# An antibody Fv against SarZ: reading the interface swap by swap

The antibody covered a mixed surface on SarZ, a helix-turn-helix transcriptional regulator. Its heavy chain (HC) lay across a short, charged helical stretch and reached a helix near the C-terminus, while its light chain (LC) faced neighboring strands and loops.

Target sequence: MELLKLSNQLCFPLYALSRKVTSHYLPLLDKIGLTYPQYLVMLVLWEENGVSVKELGYKLMLDSGTLSPMLKKLEDRELITRKRLKEDERVVIISLTETGEKLKERGAEIPEQIKCSLELTDKEVREMKALATGLLDKINKIEAVHNN

Starting Fv: VH: QVQLTESGPGLVAPSQSLSITCTVSGFSLTSYDVHWVRQPPGKGLEWLVVIYQLGMSAYNSALKSRLSISKDNSKSQVFLKMNSLQTDDTAMYYCARRRSMDYWGQGTTLTVSS VL: DIELTQSPATLSVTPGDSVSLSCRASQSIGSLLHWYQQKSHESPRLLIKYATTLESGIPSRFSGSGSGTDFTLSINSVETEDFGMYFCQQNANPPLTFGGGTKLEIK

Nothing here was measured: the structures were predicted, and the effect of each swap was inferred from the modelled interface. Each candidate was built on and compared with the template, meaning the best design up to that point. Numbering runs sequentially along each chain rather than following an antibody scheme, and residues without an HC or LC label belong to the target.

## CDR-H2 and the charged rim

HC L54→R, in CDR-H2, was predicted to weaken binding severely. The leucine had rested against M61, with its backbone hydrogen-bonded to N140, bridging the two helical regions. With arginine the complex could not be modelled reliably, so there were no new contacts to read. A long, charged side chain was probably a poor match for a spot beside methionine.

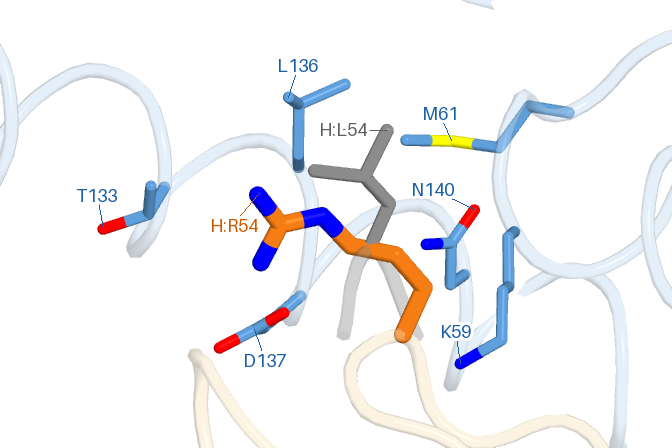
HC L54→R near target K59, M61, T133, L136, D137 and N140, with the old side chain in gray, the new one in orange and target residues in blue. Each close-up shows one of several predicted models, with close polar atoms joined by dashes; the text counts only contacts that most of the models share.

HC R99→T in CDR-H3, together with LC S28→D in CDR-L1, left the modelled interaction essentially unchanged. The threonine kept the arginine's contact with E55 and added a hydrogen bond to it. The aspartate, replacing a serine that only grazed L85, lay against that residue and formed a salt bridge with K83. These plausible polar pairings brought no net gain, and neither swap was kept.

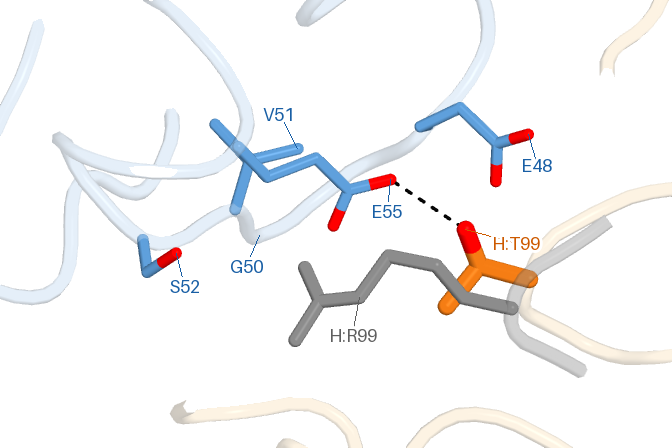
HC R99→T among target E48, G50, V51, S52 and E55.

HC S31→D, in CDR-H1, was predicted to be neutral and was set aside. The serine had been at the edge of contact with E47 and K129, whereas the aspartate made a salt bridge with K129. An ion pair at the rim may do little more than repay the cost of taking both charges away from water.

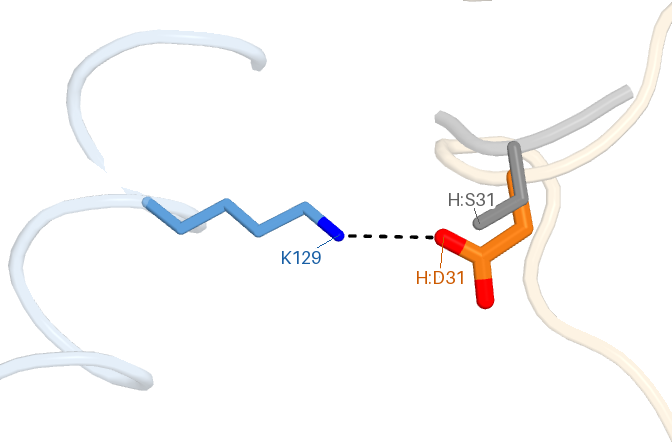
HC S31→D with target K129.

With HC Y52→D, in CDR-H2, the modelled interaction became much weaker. The tyrosine had been nestled against E55, Y58 and K59, and the variant yielded no trustworthy binding geometry. Aspartate might seem a natural partner for K59, but it removed a broad ring and would have put negative charge near E55. Either could have contributed.

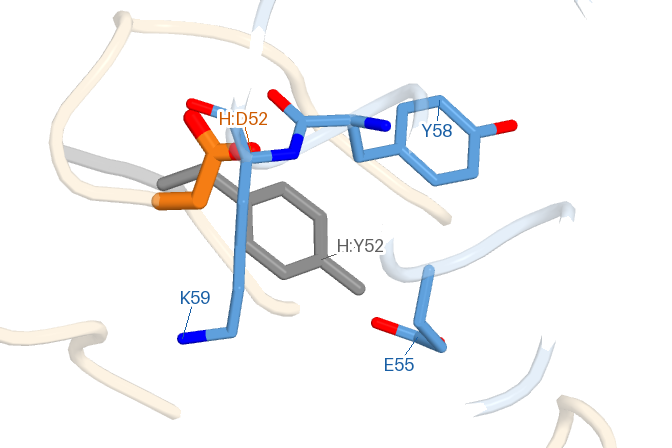
HC Y52→D, laid onto the earlier design's pose, with target E55, Y58 and K59.

The CDR-H2 pair HC G55→A and HC S57→I was predicted to be deleterious. The glycine had lightly brushed N140, and the alanine now pressed against D137. The isoleucine reached Y58 no better than the serine had. The contacts did not explain the loss. The loop may have needed glycine's backbone freedom, but the two swaps were not separated. The starting design remained the template.

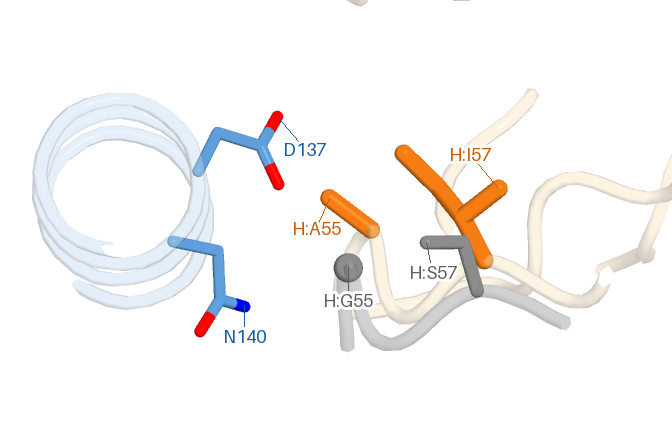
HC G55→A and HC S57→I with target D137 and N140.

## The E55–Y58 helix and the neighboring strands

Combining HC M56→T in CDR-H2 with LC L96→Y in CDR-L3 made the modelled interaction stronger. The methionine had leaned on Y58 and M61. Threonine retained the M61 contact and hydrogen-bonded to the backbone of Y58. The LC leucine had made no consistent contact, while the tyrosine reached far enough to hydrogen-bond to E55.

Nearby, HC L54 met L136, the HC G55 backbone bonded to D137, and framework HC K71 formed a salt bridge with D137. Those contacts had also appeared in a neutral candidate, so they were unlikely to be the whole explanation. Neither swap could be credited alone, and both entered the template.

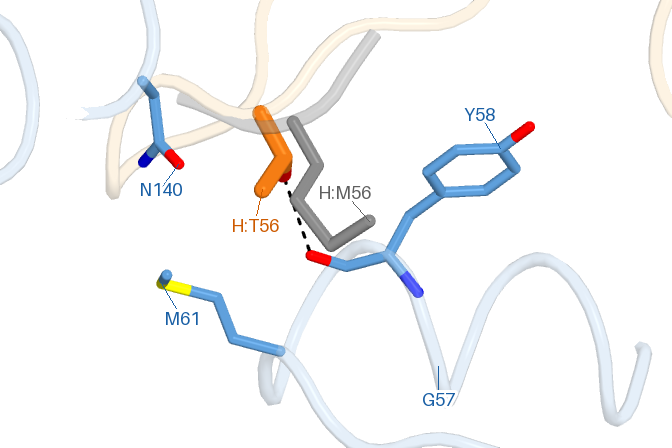
HC M56→T beside target G57, Y58, M61 and N140.

LC G30→L, in CDR-L1, was predicted to strengthen binding. Glycine had scarcely reached L85, whereas leucine settled against K83, L85 and I93 on the strands and their adjoining loop. Leucine, isoleucine and the aliphatic stem of a lysine make a good nonpolar surface, and covering it was the likely source of the gain. This swap was carried forward.

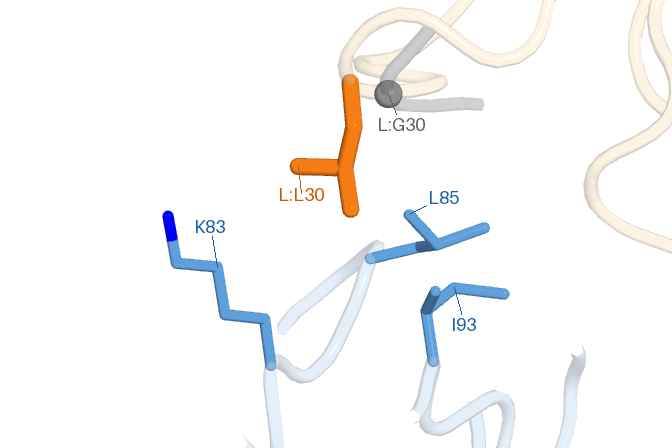
LC G30→L with target K83, L85 and I93.

HC Y52→M weakened the modelled interaction sharply. Methionine still touched Y58 and K59 but lost the tyrosine's contact with E55, which now sat close to the like-charged HC D33. A new hydrogen bond from HC Q53 to K59 did not compensate. Hydrophobic bulk alone was apparently not enough, which pointed to the ring's shape or its hydroxyl.

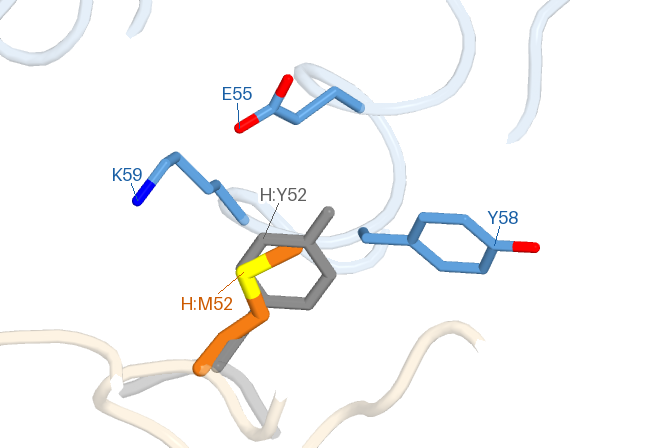
HC Y52→M with target E55, Y58 and K59.

A large loss in predicted binding followed HC G55→D with LC A92→V, the latter in CDR-L3. The glycine backbone had been hydrogen-bonded to D137. Aspartate lost that bond, lay against N140 and brought its own negative charge close to D137. HC T56 also came away from M61, and framework contacts with D137 and K141 loosened. The valine turned the alanine's glancing approach to L85 into a firmer contact.

Repulsion at D137 was the obvious suspect, although the valine could not be cleared. Since the earlier candidate with alanine at HC 55 had also lost ground, any side chain there may have been unwelcome. The template was left as it was.

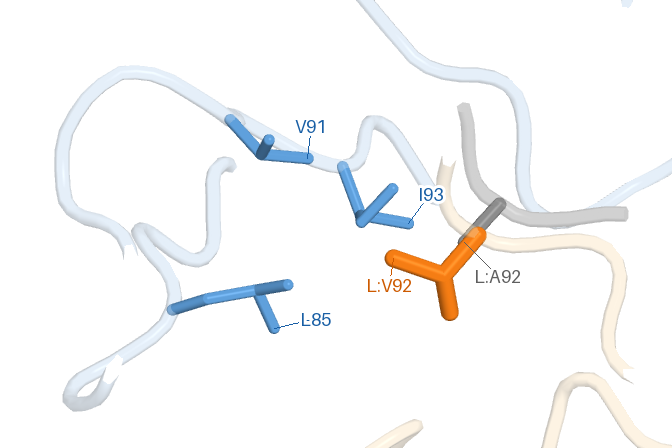
LC A92→V near target L85, V91 and I93.

## The CDR3 loops around E48 and E55

HC R99→K made no appreciable difference to predicted binding. In this template the arginine formed salt bridges with E48 and E55 and a hydrogen bond to the G50 backbone. Lysine touched both glutamates but kept only the E55 salt bridge. Along with the earlier threonine candidate, this suggested that the position tolerated different polar side chains and that arginine's fuller network was dispensable. Arginine stayed in the template.

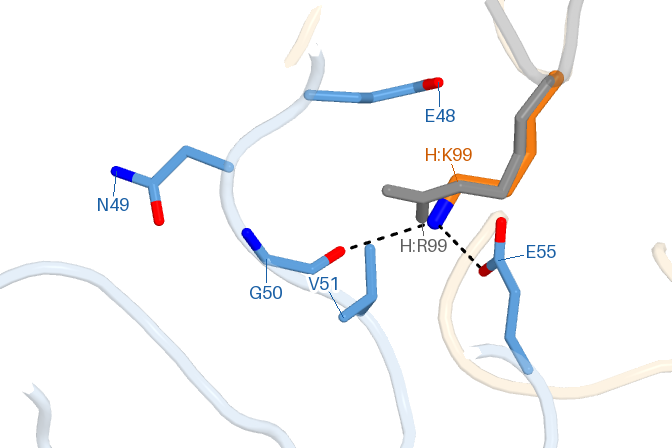
HC R99→K among target E48, N49, G50, V51 and E55.

LC P94→L, in CDR-L3, was predicted to be beneficial. The proline had no stable contact with the target, while the leucine lay against E55, presumably along the nonpolar part of its side chain. The surroundings adjusted too. HC Y52 went from resting on E55 to hydrogen-bonding with it, HC Q53 bonded to K59, and HC R98 bonded to the E47 backbone. The gain could have come from the added packing, from releasing proline's constraint on the loop, or from both. This candidate became the template.

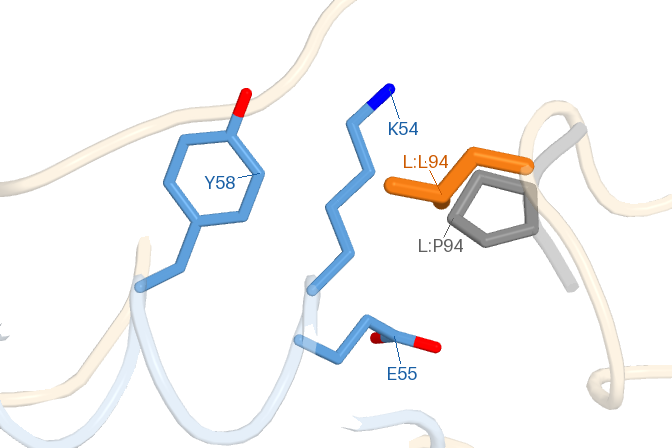
LC P94→L with target K54, E55 and Y58.

## CDR-H1, CDR-H2 and the partners of E55

HC S31→D, made on this newer template, again came out neutral in the predictions and was not adopted. As before, a serine hovering near E47 and K129 gave way to an aspartate paired with K129. The same result in two backgrounds suggested that this salt bridge added little.

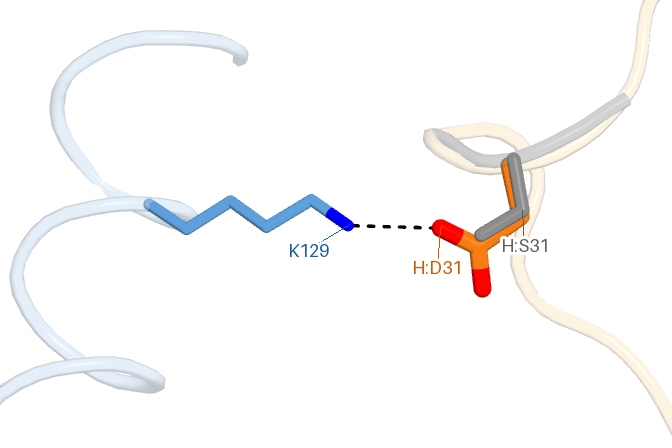
HC S31→D and target K129 on the newer template.

HC Y52→Q was predicted to weaken binding. Glutamine stayed against Y58 and hydrogen-bonded to K59, but the tyrosine's bond to E55 was gone, and HC R99 no longer lay against that glutamate. The new polar contact may have softened the loss, yet the amide did not stand in for the phenol ring.

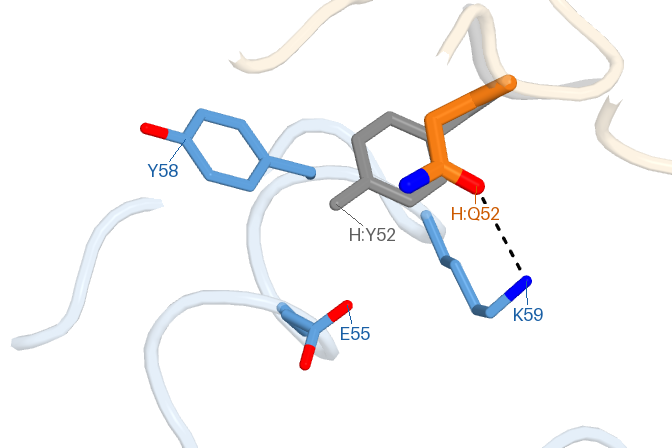
HC Y52→Q with target E55, Y58 and K59.

After LC Y96→Q, the modelled interaction was about as strong as before. The tyrosine had both touched and hydrogen-bonded to E55, whereas glutamine made no lasting contact. Elsewhere, the HC R99 backbone gained a bond to E48. The tyrosine thus appeared dispensable in this template. That hinted that HC M56→T had mattered more in their joint gain, though the background had changed since then. The tyrosine was retained.

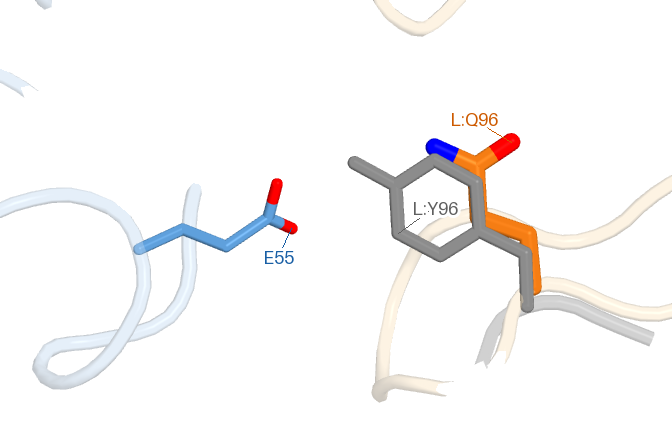
LC Y96→Q with target E55.

HC Y52→G was predicted to be strongly deleterious. With no side chain, the position lost E55 and K59 and kept only a marginal approach to Y58. The bond from HC Q53 to K59 also disappeared, as did the packing of HC R99 on E55. The tyrosine seemed to support its neighbors' contacts as well as its own, and acidic, hydrophobic, amide and glycine replacements had all fallen short of it.

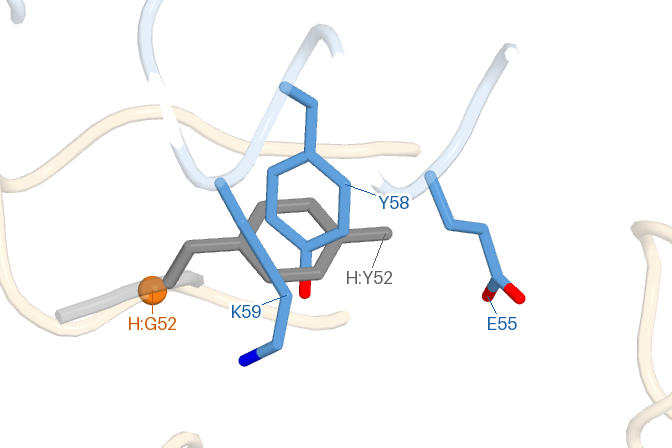
HC Y52→G with target E55, Y58 and K59.

LC I29→T in CDR-L1, paired with LC Y96→R, made the modelled interaction weaker. Arginine replaced the tyrosine's hydrogen bond to E55 with a salt bridge, and threonine lost the isoleucine's faint contact with L85. Meanwhile LC L30 slipped off L85, LC L94 moved from E55 to Y58, and HC R98 lost its bond to the E47 backbone. The threonine may have unsettled CDR-L1, or the arginine may have crowded a site already served by HC R99. The pair could not distinguish these possibilities, and neither swap was kept.

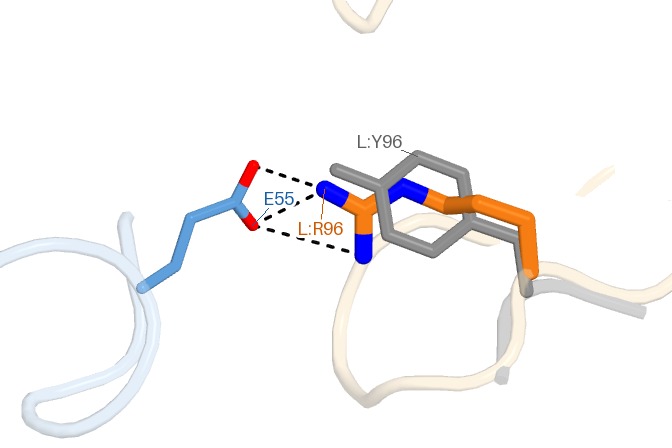
LC Y96→R with target E55.

## The interface as a whole

The best design carried HC M56→T, LC G30→L, LC P94→L and LC L96→Y. It was predicted to bind much more strongly than the starting Fv, with a confidently modelled interface.

Final Fv: VH: QVQLTESGPGLVAPSQSLSITCTVSGFSLTSYDVHWVRQPPGKGLEWLVVIYQLGTSAYNSALKSRLSISKDNSKSQVFLKMNSLQTDDTAMYYCARRRSMDYWGQGTTLTVSS VL: DIELTQSPATLSVTPGDSVSLSCRASQSILSLLHWYQQKSHESPRLLIKYATTLESGIPSRFSGSGSGTDFTLSINSVETEDFGMYFCQQNANLPYTFGGGTKLEIK

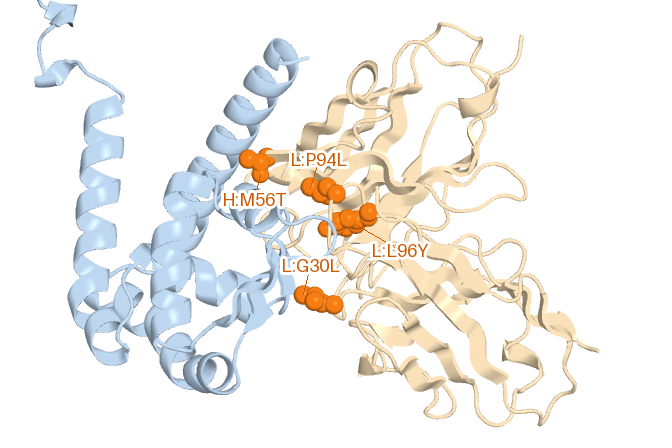
The final complex, with the target in pale blue, the binder in pale orange and the side chains that differ from the start as orange spheres.

The predictions favored a binder anchored on target E55, Y58 and K59 by a tyrosine at HC 52. Beside it, they favored leucine at HC 54 against M61 and L136, and glycine at HC 55 with its backbone bonded to D137, although the glycine was only ever replaced in paired swaps. Threonine at HC 56 suited the Y58 backbone, with the same caveat. On the light chain, the clearest predicted gains came from leucine at LC 30, covering K83, L85 and I93, and at LC 94, against E55.

HC 99 accepted different polar side chains, and LC 96 accepted tyrosine or glutamine. Added salt bridges to K129, or to K83 in a paired swap, brought no predicted benefit. The predictions argued against replacing HC Y52, putting arginine at HC 54 or placing an acid next to D137. Although this surface was rich in charges, they favored close-fitting nonpolar contacts and well-placed hydrogen bonds over additional ion pairs.